# Fitting a minibinder to a DUF222 domain

A phenylalanine sits in a loop near the end of our target, a DUF222 domain-containing protein from an unclassified Pseudoclavibacter. The site around it combines acidic helices with loops carrying arginine and glycine. Facing it is a helical minibinder of 88 residues.

Target sequence: MDALLLNERKDEIRQLRAAELTRLADRTSTLDDLLERASTPEGEPLRRLRILQVLVTAGVANAVAVRAIRLAVDEVEESVDRPTTLTLAWLMDARSGARRLDALGDALTDREVAPGRGYPFAAPSRVRR

Starting binder: MSLEEIFEKFAKEVVEILKKELEKAEEKAEAEGGSEEALAAVIAKHKFKSEIKNELHEFRDKLREGRANKEELQEFKEKMKERVKKFQ

Structure prediction before any mutation:
């Protein structure tokens, strides 16, 4: 691959990631929307996004996001040296099914309010229509 | 039984059904060695579960605020059962 084509690919990847993070920040997209995009061949570069960055961008406080990631890792009984560097690739690894997703969702839910909200995974349902 | 108690029993049943459907998708993904098709199915079920949880929470708020009655609760239950059944 020549240098010009490599630079164009790097720019496309950067633009893809920036666009998705912007949609999360603006609340026009949810974490589940991002995961759906990341599960496609076109969205494969999105799997490199760090879970911490995604959660914080979606509006989860940094300390809450860090704790949720650590709780999710503990729940699935894995040994991970630096949980805050885990990416969406870890979260959506098909060989692990949805166990990692379910664990993170549970860790983000206030367990005193059951069933917990689906945010940041899903948008609130429409109020009036 | 109060409307809130009726609702909470129903909400618990719905979430348990969705949990079981997600577990089935997880087992299938493991059995297939984690294919991309299996991953997409897991993501879709997780998304559906998240959406239903939001709808359940919003209706709970209506009940607690006195903005829903017995007839509205029954209608909500019937629509929710139909949606969950179609997803299974």
């Amino acid at each position: 691959m020549d240098a010009l084509l490599l630079n164009e690919r790097k720019d496309e990847i950067r633009q893809l990631r920036a666009a998705e993070l912007t949609r999360l920040a603006d609340r026009t997209s949810t974490l589940d929307d991002l995961l759906e995009r990341a599960s496609t061949p076109e969205g494969e570069p999105l799997r490199r996004l760090r879970i911490l960055q995604v959660l914080v961008t979606a509006g989860v406080a940094n300390a809450v996001a860090v704790r949720a990631i650590r709780l999710a890792v503990d729940e699935v009984e894995e040994s991970v040296d630096r949980p805050t560097t885990l990416t969406l690739a870890w979260l959506m690894d098909a060989r692990s099914g949805a166990r990692r997703l379910d664990a993170l969702g549970d860790a983000l839910t206030d367990r005193e309010v059951a069933p917990g909200r689906g945010y940041p995974f899903a948008a609130p349902s429409r109020v009036r229509r | 039984m109060s409307l809130e108690e009726i609702f909470e029993k129903f909400a618990k049943e719905v979430v348990e059904i969705l949990k079981k459907e997600l577990e089935k998708a997880e087992e299938k993904a493991e059995a297939e060695g984690g294919s991309e098709e299996a991953l997409a199915a897991v993501i879709a079920k997780h998304k559906f579960k998240s959406e239903i949880k939001n709808e359940l929470h919003e209706f709970r708020d209506k009940l607690r605020e006195g903005r829903a009655n017995k007839e509205e609760l029954q209608e909500f239950k019937e629509k929710m059962k139909e949606r969950v059944k179609k997803f299974q």

Every structure and outcome here is a computer prediction, untested in the lab. Each mutant is built on the current lead, the best design so far, and compared with it. Substitutions are always in the binder.

## The face of helix 2

What comes of Glu8→Ile + Ile43→Asn + Lys53→Trp + Glu58→Tyr? Ile43 rests on the target's Leu35 and Glu36, Glu58 hydrogen-bonds to its Ser125, Lys53 grazes its Thr109, and Glu8 has no steady partner.

Prediction: The modelled interaction gets much weaker, and no reliable pose emerges. A polar residue at 43 may spoil hydrophobic packing, though the two new aromatics could also be responsible.

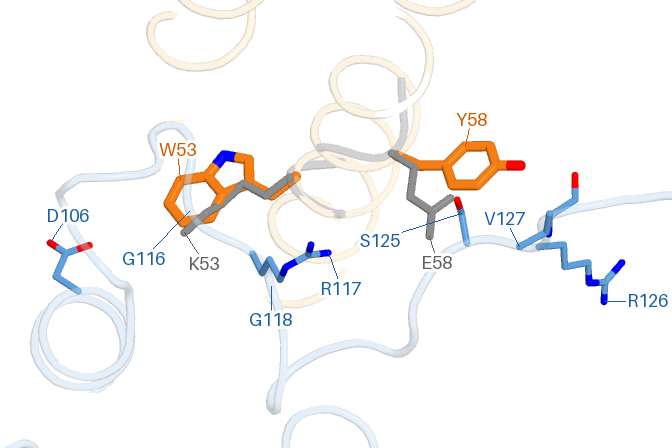
Lys53→Trp and Glu58→Tyr overlaid on the earlier pose near target Asp106, Arg117 and Ser125, with old side chains gray, new ones orange and target residues blue. Each close-up shows one of several predicted models, with close polar atoms joined by dashes; the discussion ignores those that don't recur across predictions.

How does Leu22→Lys + Val42→Leu + Ile43→Trp fare? Leu22 and Val42 both touch target Ala98, Leu22 also meets Asp102, and Ile43 covers Leu35 and Glu36.

Prediction: This mutant is inferior by the score, and its placement is uncertain. Two enlarged side chains and a new charge may be more than this close-packed patch accepts.

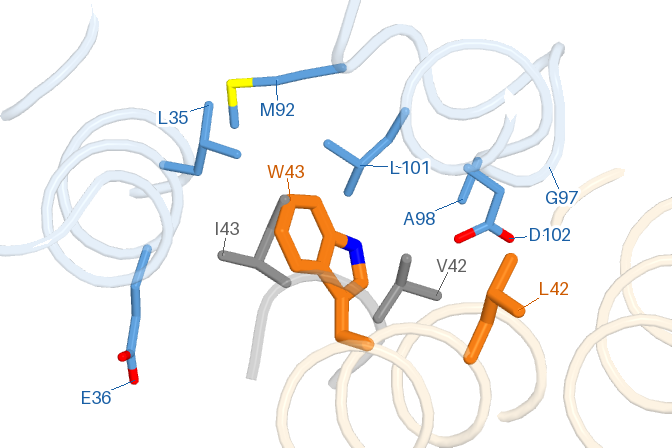
Ile43→Trp and Val42→Leu near target Leu35, Glu36 and Ala98.

What about Glu8→Trp + Gly33→Tyr + Gly34→Gln + Asn54→His? The loop glycines brush the target around Arg95, Asn54 hydrogen-bonds to the backbone of its Gly118 and Ala123, and Glu8 is free.

Prediction: The modelled interaction weakens, with no convincing docking. Losing either the flexible glycines or the asparagine's backbone bonds could explain it.

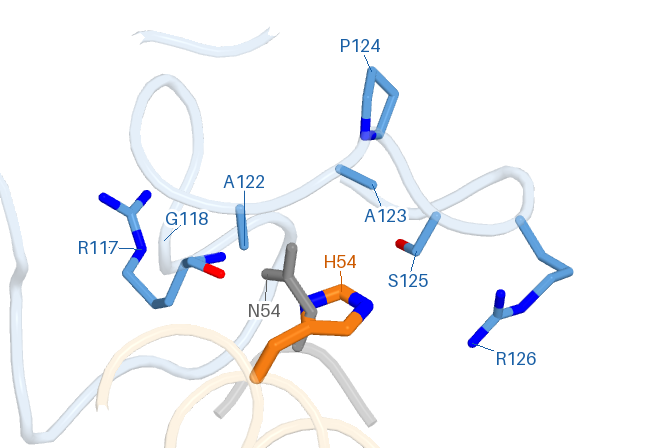
Asn54→His beside target Gly118 and Ala123.

What does Ala44→Arg do, at a position with no steady target contact?

Prediction: The score is essentially unchanged, and the starting design remains the lead. The arginine only skims target Glu36, while binder Glu58 loses its hydrogen bonds to Ser125.

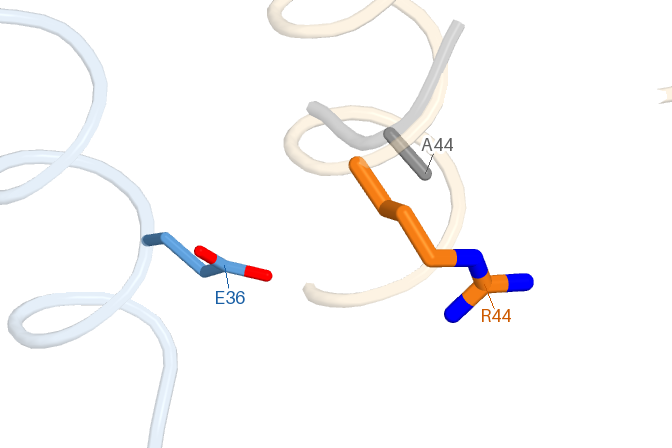
Ala44→Arg next to target Glu36.

## Around the target's Ala98 and Ser125

How does Glu26→Ser play out? The glutamate lies against target Ala98 and Arg99 and hydrogen-bonds to the Arg99 backbone.

Prediction: The modelled interaction gets stronger, making this the current lead. Serine nestles against target Gly97 and Ala98 and bonds to the Ala98 backbone. A short polar side chain probably suits a surface where the main chain is so accessible.

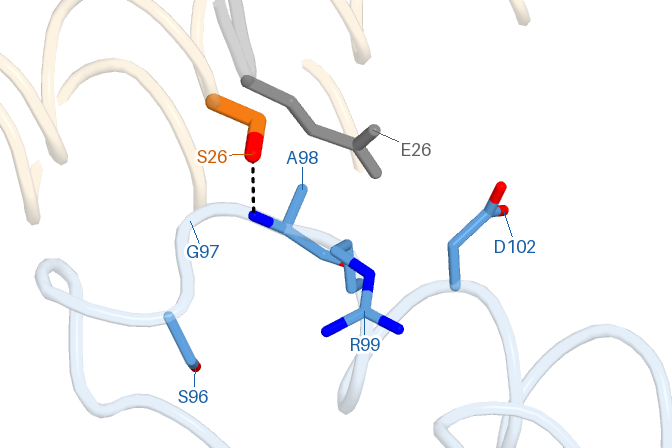
Glu26→Ser with target Gly97, Ala98 and Arg99.

What if two acids trade lengths, in Glu58→Asp + Asp61→Glu? Glu58 now lacks a steady partner, and Asp61 forms a salt bridge with target Arg117.

Prediction: The pair is superior by the score and is carried forward. Asp58 hydrogen-bonds to target Ser125, perhaps because the shorter acid is better positioned. Yet Glu61 gives up the Arg117 bridge and binder Lys53 loses one to Asp106, so contacts explain the gain poorly.

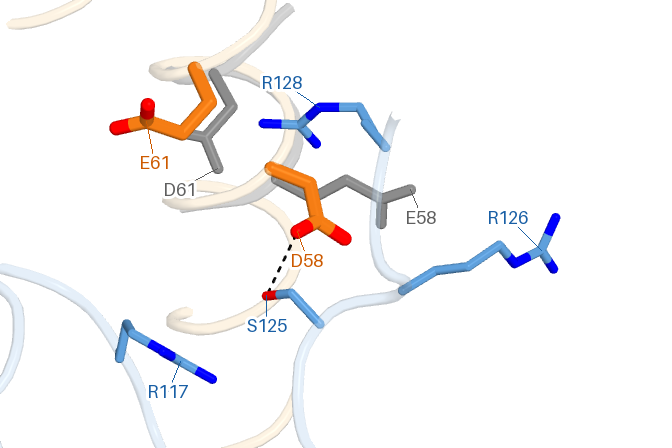
Glu58→Asp and Asp61→Glu near target Arg117 and Ser125.

## The near end of helix 2

What follows from Leu39→Ala + Ile43→Ala + Lys53→Ile? Leu39 contacts the target's Ser39, Met92 and Ala94, and Ile43 its Leu35 and Glu36. Lys53 lightly touches its Thr109, Gly116 and Arg117.

Prediction: The modelled interaction is far weaker, without a dependable pose. The alanines likely leave the hydrophobic patch underfilled, although the change at 53 may contribute.

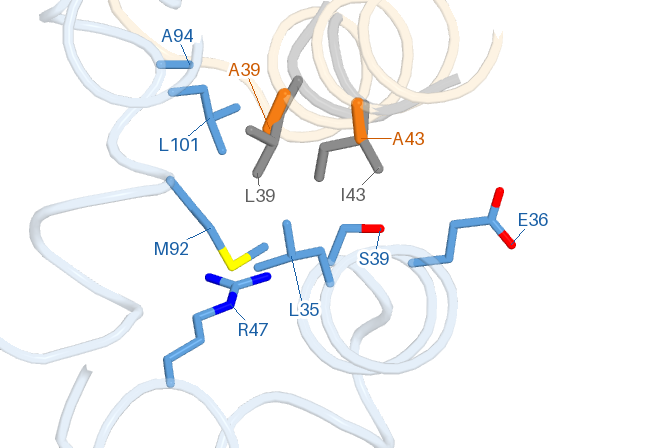
Leu39→Ala and Ile43→Ala facing target Leu35, Met92 and Ala94.

And Lys24→Glu + Val42→Ala + Glu55→Asp + Phe59→Met? Only Val42 has a steady target contact, with Ala98.

Prediction: Superior by the score, this mutant becomes the lead. Ala42 still touches Ala98, and the other three remain unpartnered. Binder Lys19 and Lys49 gain salt bridges to target Asp106, while Ser26 shifts its packing to Arg99. The helices may settle differently, but no single substitution can take the credit.

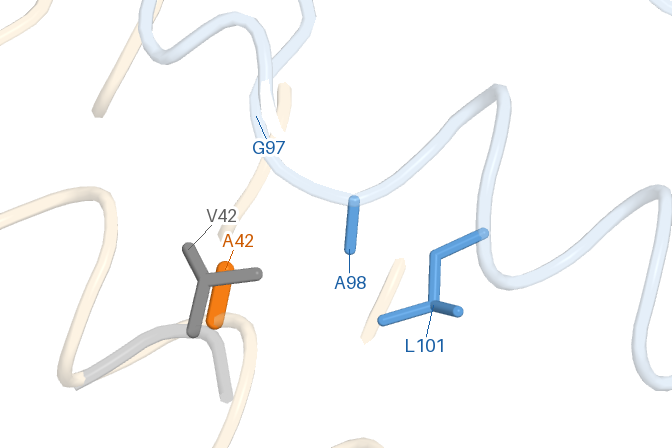
Val42→Ala beside target Gly97, Ala98 and Leu101.

What happens with Ala40→Leu + Ala44→Arg? Neither alanine makes steady contact with the target.

Prediction: The modelled interaction strengthens, and both substitutions stay. Arg44 forms a salt bridge with target Glu36, while Leu40 brushes Glu36 and Ser39. Arginine alone made no difference earlier, so the leucine or the intervening changes may help position it.

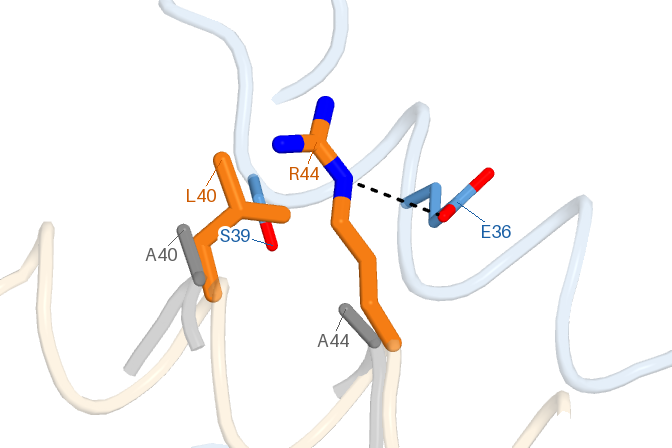
Ala40→Leu and Ala44→Arg at target Glu36 and Ser39.

## The Arg95 loop and Phe121

What does the charge reversal Glu30→Lys bring? Glu30 leans on target Ser96 and pairs with Arg99.

Prediction: The mutant is inferior by the score. Lysine only grazes target Ala94 and Arg95, apparently too little to replace the salt bridge.

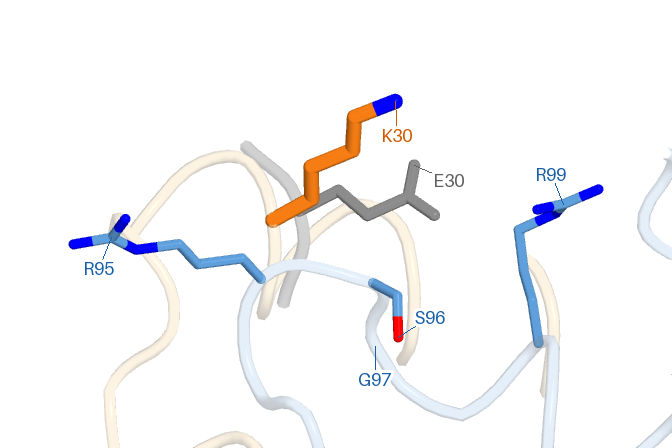
Glu30→Lys near target Arg95, Ser96 and Arg99.

How about Glu30→Met + Ser35→Ala? Glu30 has the same Ser96 and Arg99 partners, and Ser35 skims target Ala94.

Prediction: The modelled interaction gets much weaker. Met30 lies against target Ala94 and Arg95, but the binder shifts, costing Ser26 its backbone bond and Leu39 its contacts with Ala94 and Gly97. That displacement may compound the loss of the salt bridge.

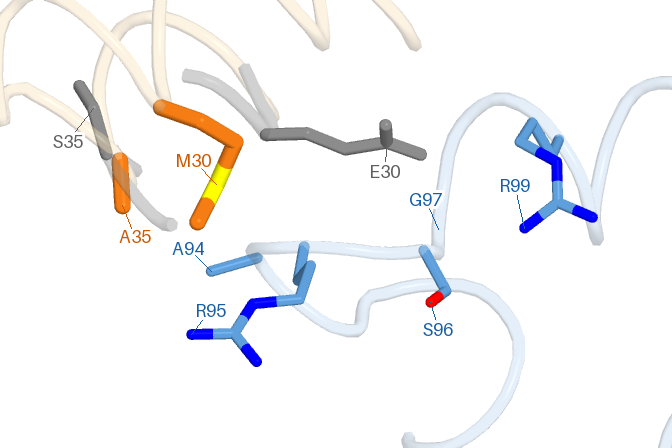
Glu30→Met and Ser35→Ala by target Ala94, Arg95 and Arg99.

What is the effect of Ser50→Asn? The serine hydrogen-bonds to target Asp32 and sits against Phe121.

Prediction: The result is inferior by the score. Asparagine keeps both contacts, but binder Leu39 leaves Gly97 and Lys53 stops packing against Thr109. The extra bulk may nudge helix 2 out of place.

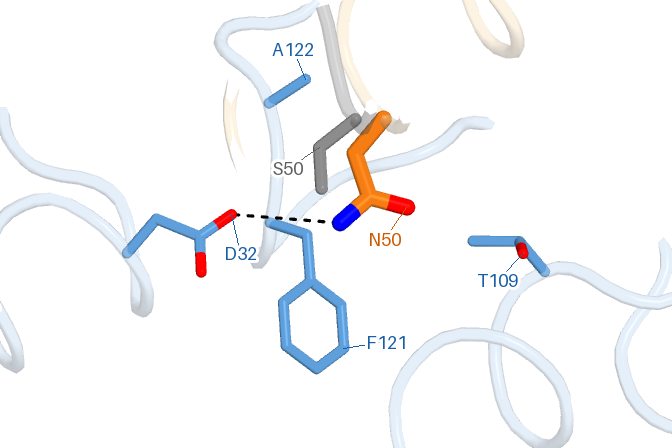
Ser50→Asn with target Asp32 and Phe121.

Where does Ala29→Leu + Glu30→Lys + Lys79→Glu take us? Ala29 barely reaches target Ala94 and Gly97, Glu30 engages Ser96 and Arg99, and Lys79, on helix 3, has no target partner.

Prediction: The modelled interaction is stronger, giving a new lead. Leu29 covers target Ala94 and Gly97, which binder Leu39 releases, and Lys30 runs along Arg95, Ser96 and Gly97. Since Lys30 alone was unfavorable, Leu29 plausibly supports the new packing, though Glu79 is never tested separately.

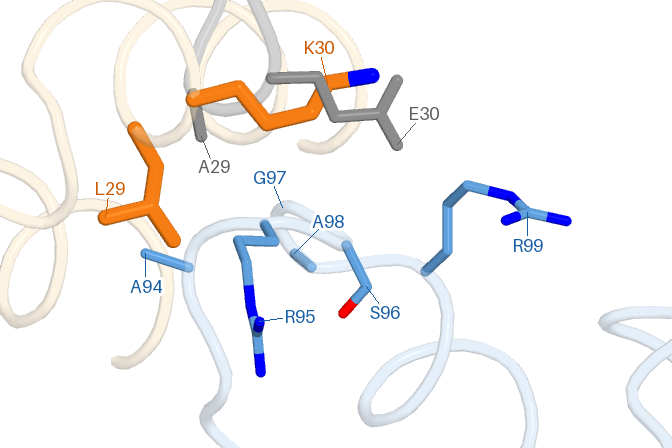
Ala29→Leu and Glu30→Lys along the target loop from Ala94 to Gly97.

## Across helices 1 and 2

Does Phe7→His matter, given that Phe7 has no steady target contact?

Prediction: The modelled interaction weakens. His7 is also unpartnered, and binder Lys19 even gains a salt bridge to target Asp102, so the interface offers no explanation. Phenylalanine may support the binder's own fold.

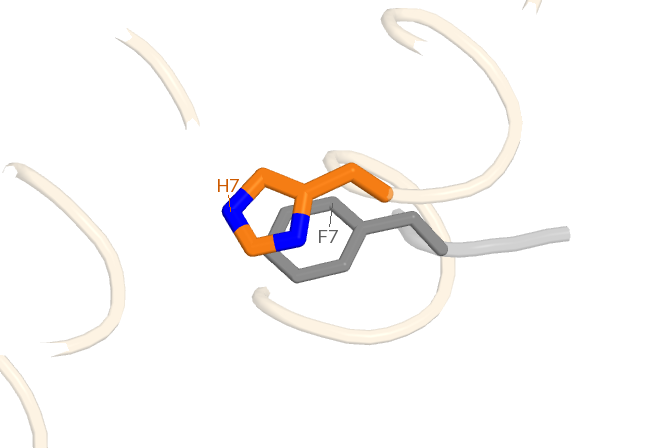
Phe7→His, with no target residue near enough to draw.

What results from Ser26→Leu + Leu40→Ile + Lys53→Pro? Ser26 fits against target Gly97 and Ala98 with its backbone bond, and Leu40 rests on target Glu36. Lys53 now bridges to Asp106 and hydrogen-bonds to Thr109.

Prediction: The mutant is far inferior by the score and finds no trustworthy pose. Proline probably disrupts helix 2, and leucine at 26 cannot make serine's hydrogen bond.

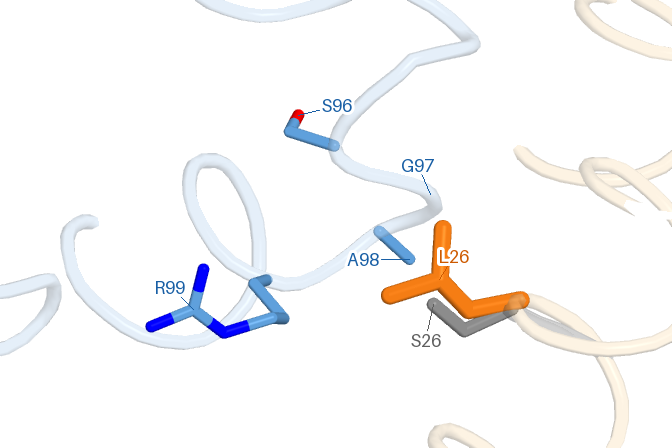
Ser26→Leu overlaid on the earlier pose, near target Gly97 and Ala98.

How does Lys62→Leu compare? The lysine lies against target Arg128 and hydrogen-bonds to its backbone.

Prediction: The modelled interaction gets weaker. Leucine touches target Val127 instead, seemingly a poor exchange for the polar bond.

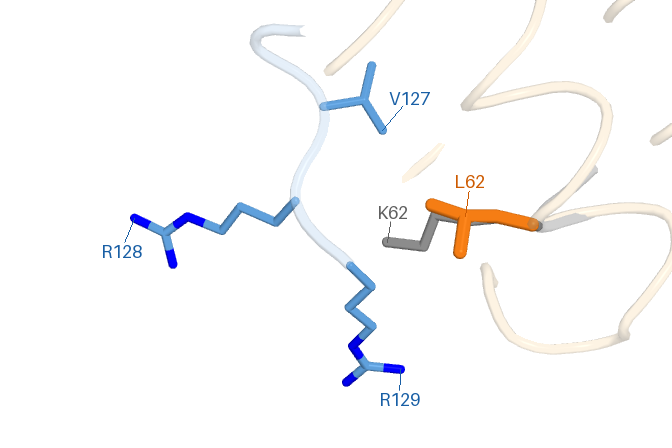
Lys62→Leu beside target Val127 and Arg128.

## The target's acidic helix

What of Glu36→Tyr + Leu40→His + Arg44→Asp + Asp55→Gln? Binder Glu36 skims the target from Ser39 to Pro41, while Leu40 and Arg44 engage the target's own Glu36. Asp55 now hydrogen-bonds to target Ser125 and the Arg126 backbone and touches Val127.

Prediction: This combination is inferior by the score. Tyr36 packs against target Ser39 and Pro41 and bonds to target Glu44, and His40 bonds to target Glu36. However, Asp44 puts a negative charge beside that same glutamate, and Gln55 loses its partners. These costs probably outweigh the gains.

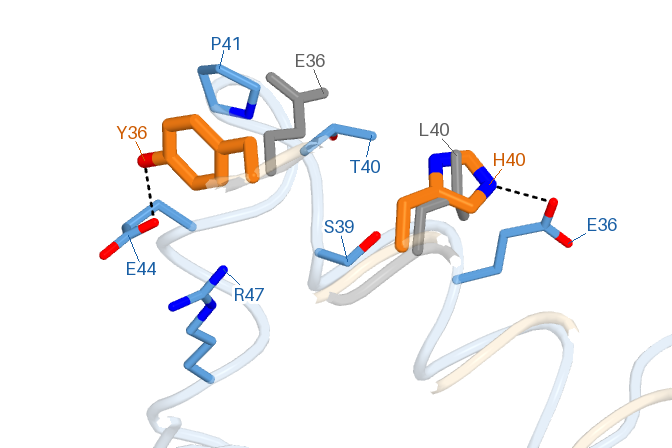
Glu36→Tyr and Leu40→His near target Glu36, Ser39, Pro41 and Glu44.

What does His46→Asn change? The histidine hydrogen-bonds to target Asp32 and contacts Leu101 and Phe121.

Prediction: The modelled interaction gets stronger, and the substitution is kept. Asn46 retains only Leu101, and binder Ser50 also loses its bond to Asp32. Elsewhere, His57 gains a bond to the target's Thr109 backbone, and binder Arg64 no longer sits close to the like-charged Arg111. The smaller residue may let helix 2 seat better overall.

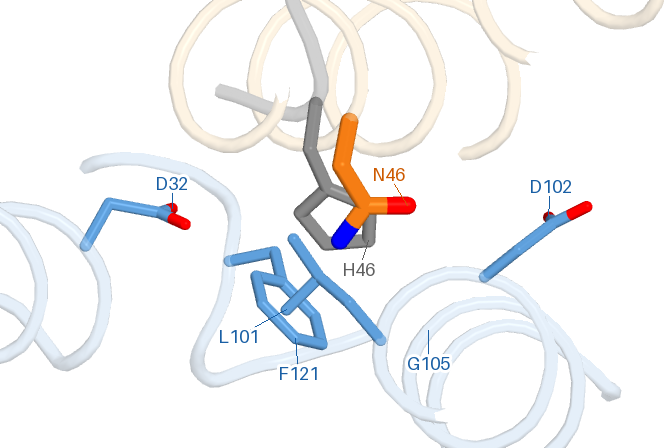
His46→Asn among target Asp32, Leu101 and Phe121.

## The whole interface

The His46→Asn mutant is the best design overall, far superior to the start by the score and with a confidently predicted interface.

Final binder: MSLEEIFEKFAKEVVEILKKELEEASEKLKAEGGSEEALLAAIRKNKFKSEIKNDLHDMREKLREGRANKEELQEFKEEMKERVKKFQ

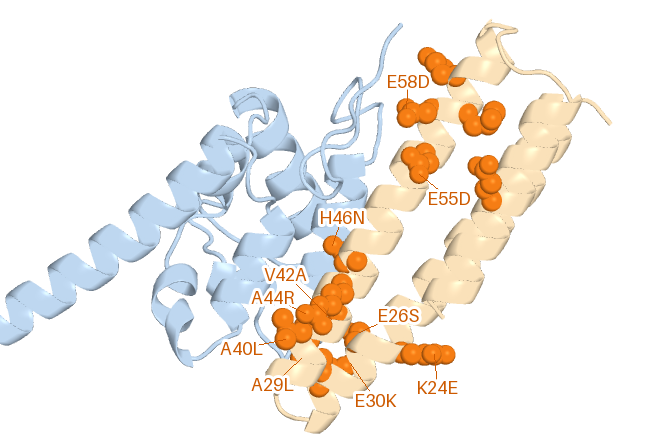
The final complex, with the target pale blue, the binder pale orange and side chains that differ from the start as orange spheres.

The predictions favor hydrophobic side chains at binder positions 39 and 43, over the target's Met92 and Leu35, and leucine at 29 against its Ala94 and Gly97. Compact polar residues suit the close approaches: Ser26 at the Ala98 backbone, Asn46 at Leu101, Ser50 at Phe121 and Asn54 at the Gly118 backbone.

Around these, the modelled interface pairs opposite charges. Binder Arg44 meets target Glu36, with Leu40 alongside. Binder Lys19, Lys49 and Lys53 address the Asp102 and Asp106 patch, and Asp58 finishes paired with target Arg111 and Arg117.

The predictions argue against enlarging Ser50, putting histidine at 7 or leucine at 62, and giving up Glu30's salt bridge without added packing nearby. On evidence from combined substitutions only, they also discourage replacing Ile43, placing an acid at 44 and introducing proline into helix 2.